Designing a minibinder for a Streptomyces LamG domain

An exposed β-strand presents backbone groups that need hydrogen-bond partners, and a binder must supply them while also accommodating the nearby side chains. That is the problem posed by this LamG domain-containing protein from Streptomyces, where the site mixes hydrophobic and charged residues.

Target sequence: MAYTLATWVRLDGTPAAWTRIFDIGTGVTAHMFLTPVADSGKLRSAVTAGGGGAEQRIEAAPLPTGQWVHVAVAYGTGTAVLYDGGREVGRDTAVTVEPVHFGNHLRAGYLGRSRYPDPYLKAAFDDFRVYGRTLSGNEVATLPRN

Starting binder, 88 residues: EFLFRQRNGIPSDEGVGFYLNYDELKESDNLKDALKKVFKDTKKEFKKAAKEIKKKGGKPKFPLEQTAIRKDGDKETTVTFSDTITVN

Folding the sequences together gives this model.
Amino acid sequence: MAYTLATWVRLDGTPAAWTRIFDIGTGVTAHMFLTPVADSGKLRSAVTAGGGGAEQRIEAAPLPTGQWVHVAVAYGTGTAVLYDGGREVGRDTAVTVEPVHFGNHLRAGYLGRSRYPDPYLKAAFDDFRVYGRTLSGNEVATLPRN
Amino acid sequence: EFLFRQRNGIPSDEGVGFYLNYDELKESDNLKDALKKVFKDTKKEFKKAAKEIKKKGGKPKFPLEQTAIRKDGDKETTVTFSDTITVN
């Protein structure tokens, strides 16, 4: 199974650690999320089917604040790819967590809120999208204009 | 092929939830009815966020739009629901 998640986001101030751009799944055992600030201080995409200790992660440079930026994560075929502004900024080619591990796949989801009791993200969102396939880098690059 | 889109603007520190059962939407016999349920559930979450903003002295007014597009060969179905979420 393959998915691509994408959204415009504007961070309204310095984000607190572990705030979420999105957090989707079934509880905190099996979910996928994008945080603007992980414990490393970096942008992090994570997917897990075994809680926090089994996260498969991508990290990239922090997003700017106060301006609209486009982010996307594409999953499929053992690979996850993280995009910032339509450009690839990270990749994991050893992904073993599949969307089927989330029960009915993308069940409950949050924008700006964690499935853990983390702070809420101070941000604006627009044009959140879920595709039922892995978009290519060229396709993701077109999303900010469409 | 199946696409779900949500447009919203929440410029506050309140997160919003939505409930999305992707397979239920993709495989529904009636895409309009299925998205209507998702939209109704999402509006409930947006109203919760709006009430919290009002408690903090804000005047919440959130546009919310959801679109589902399902393409089956040459046939394409597009369903859209939209509302503006407020709390008096």
């Amino acid at each position: 199974m393959a998915y691509t998640l994408a959204t415009w986001v504007r961070l309204d101030g310095t984000p607190a650690a572990w705030t979420r751009i999105f957090d989707i799944g079934t509880g905190v055992t099996a979910h996928m999320f994008l945080t603007p600030v992980a414990d490393s201080g970096k942008l992090r995409s994570a997917v897990t089917a075994g809680g926090g200790g089994a996260e498969q992660r991508i990290e990239a440079a922090p997003l700017p604040t106060g301006q609209w930026v486009h982010v996307a994560v594409a999953y499929g075929t053992g690979t996850a790819v993280l995009y910032d502004g339509g450009r690839e900024v990270g990749r994991d080619t050893a992904v073993t967590v599949e969307p089927v591990h989330f029960g009915n796949h993308l069940r409950a989801g949050y924008l700006g809120r964690s499935r853990y009791p983390d702070p809420y993200l101070k941000a604006a969102f627009d044009d959140f999208r879920v595709y039922g396939r892995t978009l290519s880098g060229n396709e993701v690059a077109t999303l900010p204009r469409n | 092929e199946f696409l779900f889109r949500q447009r919203n603007g929440i410029p506050s520190d309140e997160g919003v939830g939505f409930y999305l059962n992707y397979d239920e939407l993709k495989e529904s016999d009636n895409l309009k009815d299925a998205l209507k349920k998702v939209f109704k559930d999402t509006k409930k979450e947006f109203k919760k966020a709006a009430k919290e903003i009002k408690k903090k002295g804000g005047k919440p007014k959130f546009p919310l739009e959801q679109t589902a597009i399902r393409k089956d060969g040459d046939k394409e179905t597009t369903v859209t629901f939209s509302d503006t979420i407020t709390v008096n």

The binder initially lays its first strand along target residues 127–132 and its second along 109–111. Each round tests replacements on the best design so far, called the template. All structures and outcomes here are computed, not measured.

1. R5P/E45R is predicted to be severely damaging. Binder R5 forms a salt bridge with target D127 and packs against R129, whereas proline only grazes the surface. Backbone hydrogen bonds from binder F2, F4 and Q6 also disappear, suggesting that proline disrupts the strand pairing. Position 45 makes no lasting target contact.

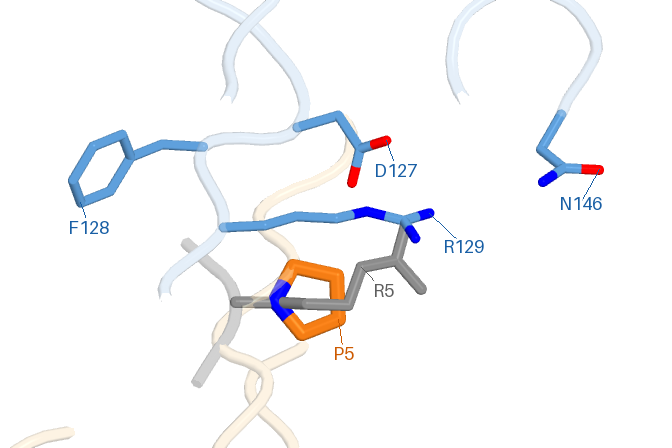
R5P near target D127, F128 and R129, with the old side chain gray, the new one orange and target residues blue. Here and below, any dashes link polar atoms that lie close in one sampled model; some don't hold up in repeat predictions, and the text doesn't count them.

2. V16I/D23E is predicted to be tolerated, and the template stays. Isoleucine, β-branched like valine, keeps the backbone bond to target L111. The longer acid at 23 trades target H105 for contacts with M1 and Y3.

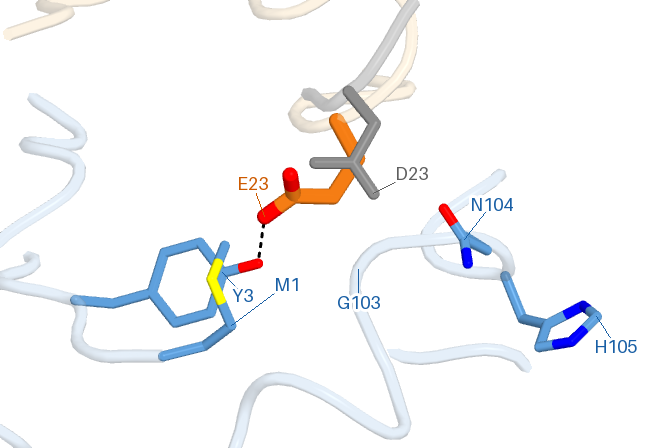
D23E with target M1, Y3 and H105.

3. Q6I/N21L leaves predicted affinity about the same and is not adopted. I6 keeps its backbone bonds and adds packing on target F128, while L21 gains a backbone bond and packing with target R107. Losses may offset this, including binder F4's own packing on F128.

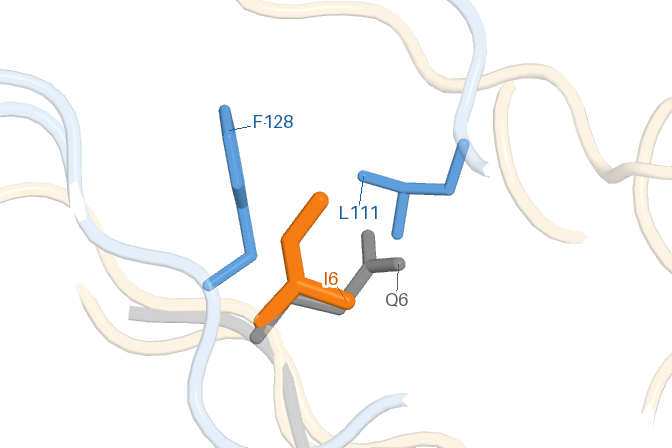
Q6I beside target L111 and F128.

4. R5Y/E45P is expected to reduce affinity. Tyrosine still lies against target R129 but cannot form the salt bridge to D127. Proline may also disturb the binder's second helix, away from the interface, so either replacement could be responsible.

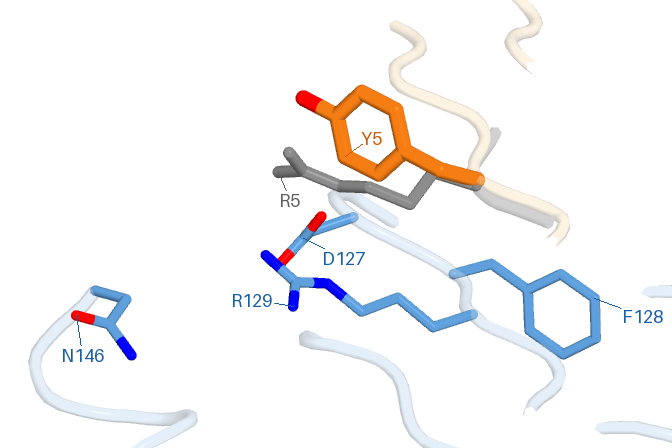
R5Y near target D127 and R129.

5. Q6I/T78K is predicted to be advantageous and becomes the template. I6 again packs on target F128, and binder R7 gains a salt bridge to target D126. Position 78 has no stable target contact. Since Q6I also appears in the neutral round 3, isoleucine is not clearly the cause.

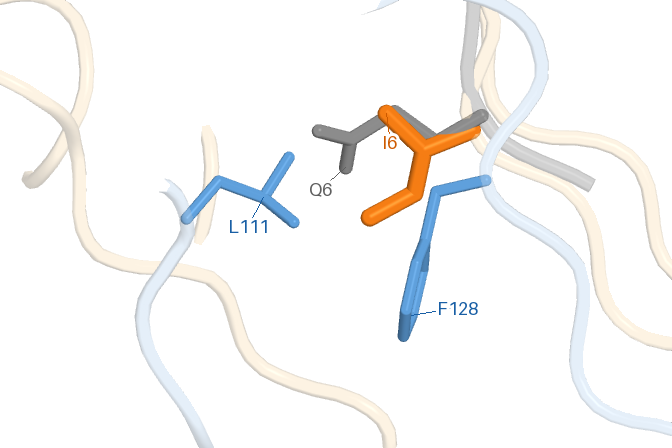
Q6I with target L111 and F128.

6. With P11E/K32E, affinity is expected to rise, and both replacements are carried forward. P11 hardly reaches the target, but glutamate pairs with target R10 and packs on A124, despite the nearby negative D12. Binder E24 also gains a salt bridge to target R107. Position 32 lies off the interface, making E11 the likelier, though unproven, contributor.

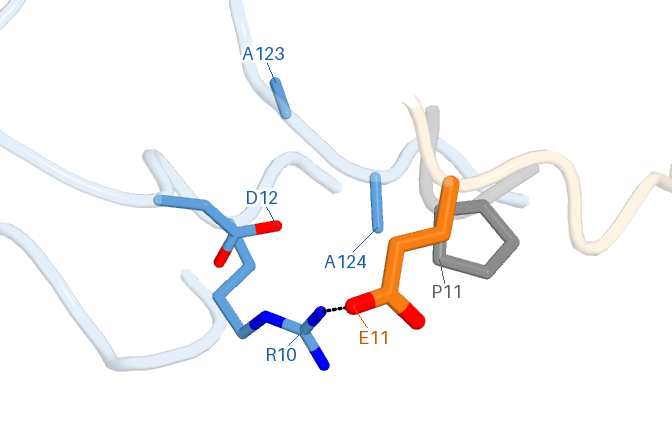
P11E among target R10, D12 and A124.

7. G9D/N21D is predicted to be damaging. D9 puts an acid near target D126 without forming a useful contact. D21 loses the hydrogen bonds that N21 makes to target R107 in this template, so an opposite charge nearby does not guarantee a salt bridge.

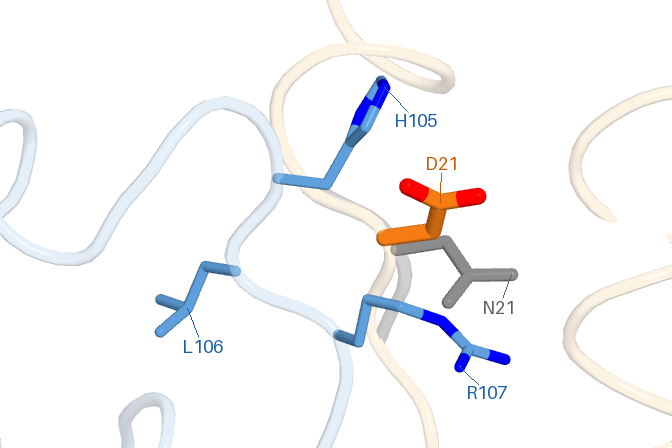
N21D next to target L106 and R107.

8. E11M/S12D is expected to lower affinity. Methionine packs on target F125 but gives up the salt bridge to R10, while binder position 12 keeps its backbone bond to target A123. This fits a benefit from the acid at 11.

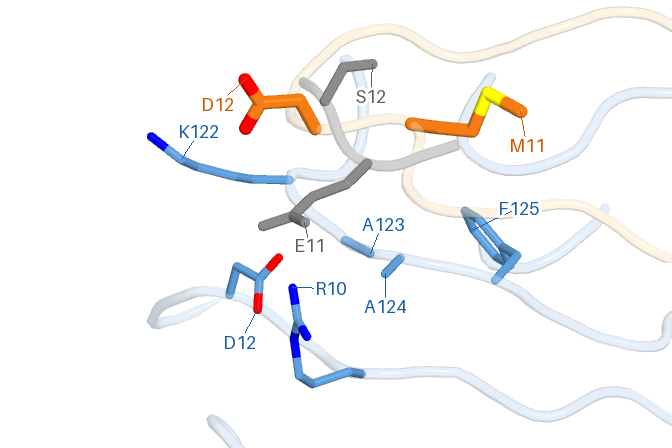
E11M/S12D near target R10, A123 and F125.

9. For R7D/N21L, the prediction is reduced affinity. Aspartate replaces a salt bridge to target D126 with like-charge repulsion, and backbone bonds from binder I6, S12 and E14 are lost. N21L appears in a tolerated pair in round 3, so the charge reversal is the stronger suspect.

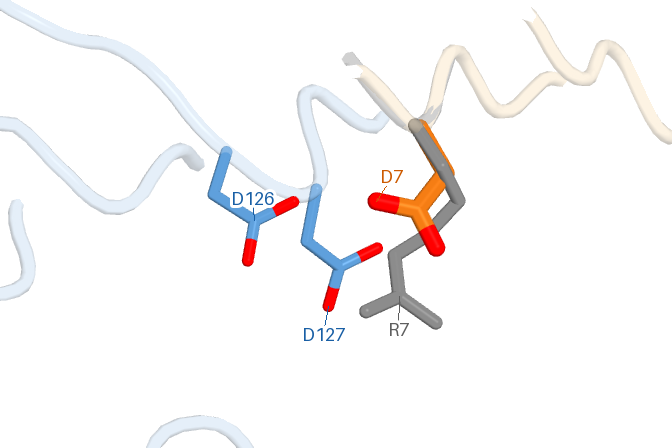
R7D facing target D126 and D127.

10. E14Y/F18L is predicted to be strongly damaging. Tyrosine keeps E14's packing on target Y120 but loses the salt bridge and backbone hydrogen bond to R113. Binder F18 spans target I24, G109, Y110, L111 and F128; the smaller leucine packs only on L111 and F128.

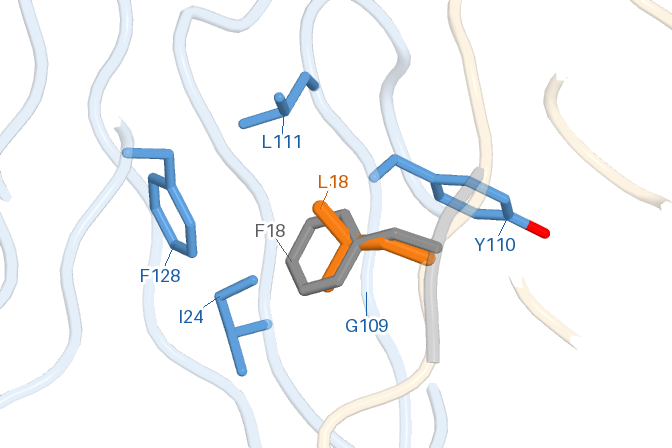
F18L against target I24, G109, Y110, L111 and F128.

11. R7K/Y19W is predicted to be tolerated, leaving the template unchanged. Lysine stays positive but loses the salt bridge to target D126, while tryptophan extends the packing on target A108 to R107. Either the effects cancel or that salt bridge is dispensable.

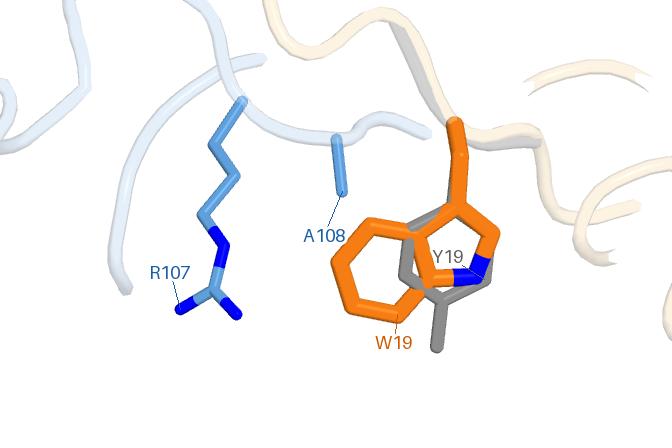
Y19W beside target R107 and A108.

12. E1Y/E14L is expected to weaken binding. Both binder acids lose salt bridges, E1 to target R133 and E14 to target R113, and leucine only brushes Y120. Hydrophobic side chains seem poor substitutes beside these arginines.

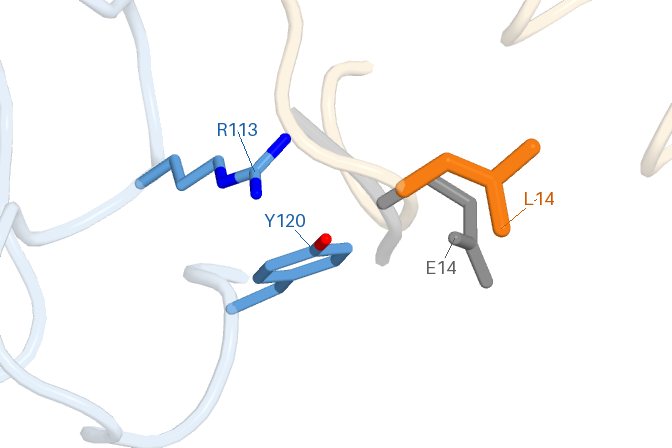
E14L near target R113 and Y120.

13. N8L/F18L is predicted to be damaging. L8 gains packing on target L111 and still bonds to D126 through the backbone, but L18 now packs on L111 alone. Both rounds containing F18L fare poorly, suggesting that this patch favors the broad aromatic ring.

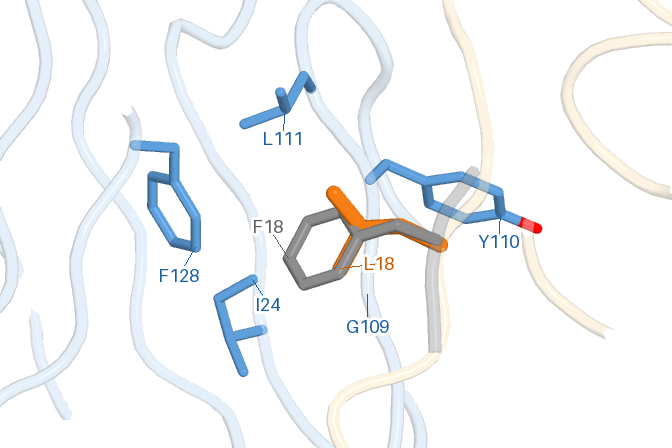
F18L with target I24, L111 and F128.

14. Reduced affinity is expected from F2I/R5G. Isoleucine keeps the backbone bond to target G132 but loses the packing there. Glycine removes R5's contacts with target D127 and R129 and may loosen the strand. All the substitutes tried at position 5 forfeit the D127 salt bridge, though none is tested alone.

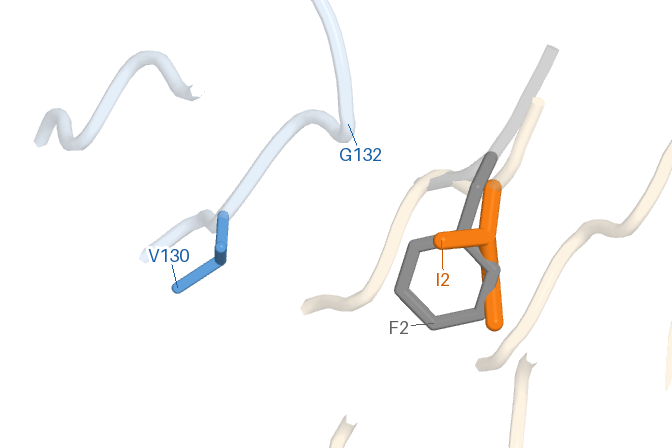
F2I near target V130 and G132.

15. F4D/R7E is expected to reduce affinity sharply. D4 keeps the backbone bond to target V130 but loses the hydrophobic packing on it. E7 abandons the salt bridge to target D126 and sits close to the like-charged D127, echoing round 9.

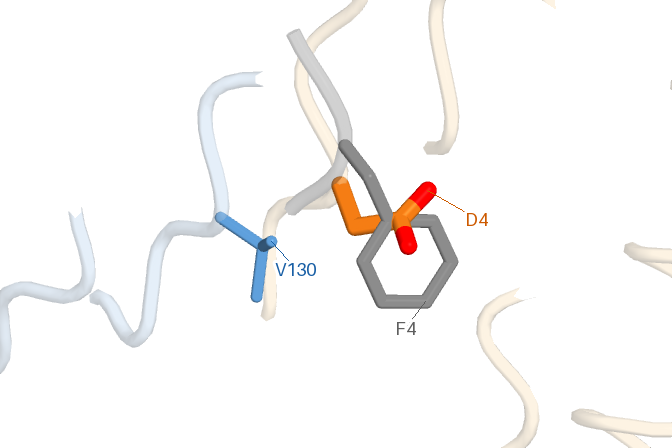
F4D beside target V130.

16. I6Q/E76K is predicted to enhance affinity and becomes the template. Restoring glutamine removes this position's packing on target F128 but preserves its backbone bonds, and position 76 has no persistent target contact. The contacts do not explain the gain, although isoleucine at 6 appears unnecessary.

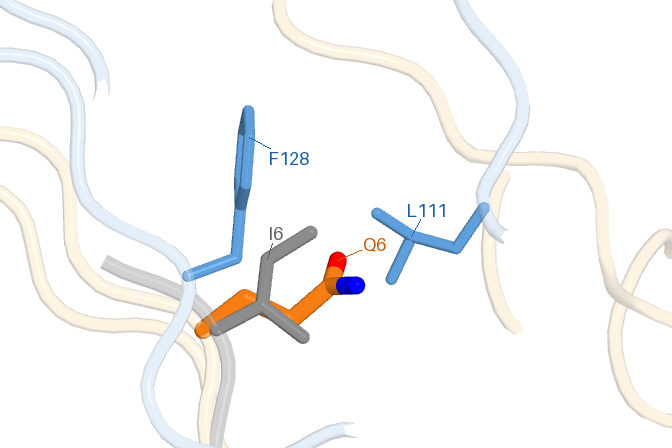
I6Q with target L111 and F128.

17. G17P/Y19A is predicted to be highly damaging. Proline gains packing on target Y110 but lacks a backbone NH and probably strains the second strand. Alanine loses tyrosine's packing on target A108, and backbone bonds from binder S12 and E14 also vanish.

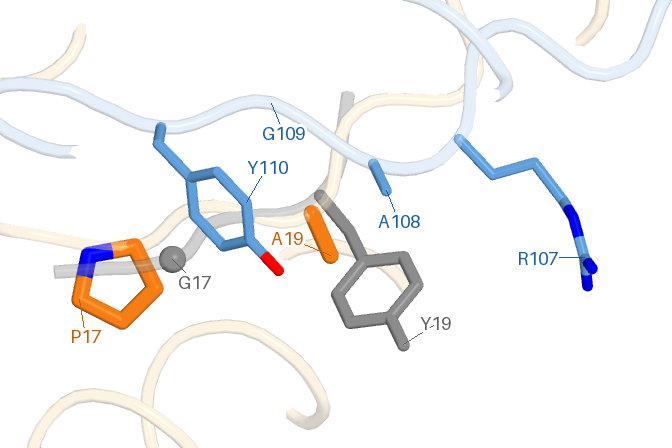
G17P/Y19A along target R107, A108, G109 and Y110.

The best design is the template from round 16. It carries P11E/K32E/E76K/T78K relative to the start and is predicted to bind far better, with a confidently modelled interface.

Final binder: EFLFRQRNGIESDEGVGFYLNYDELKESDNLEDALKKVFKDTKKEFKKAAKEIKKKGGKPKFPLEQTAIRKDGDKKTKVTFSDTITVN

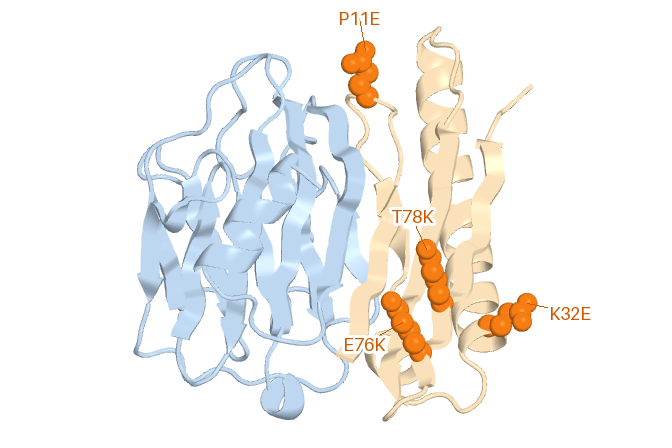
The final complex, with the target pale blue, the binder pale orange and side chains that differ from the start as orange spheres.

The predictions favor two binder strands that pair through their backbones with the target, one along D127–G132 and the other along G109–L111. Hydrophobic side chains reinforce them: phenylalanine at binder position 4 on target F128 and V130, phenylalanine at 18 across the I24/L111/F128 patch, and an aromatic residue at 19 on A108. Around this core, they favor complementary charges: arginine at binder position 5 for target D127, a positive residue at 7 near D126, and glutamates at 11 and 14 for R10 and R113.

Binder positions 6, 16 and 23 look more permissive. The predictions disfavor proline in the pairing strands, acids facing target D126 and D127, and smaller side chains at binder positions 4 and 18. Because every round changes two residues, each single-position preference remains an inference.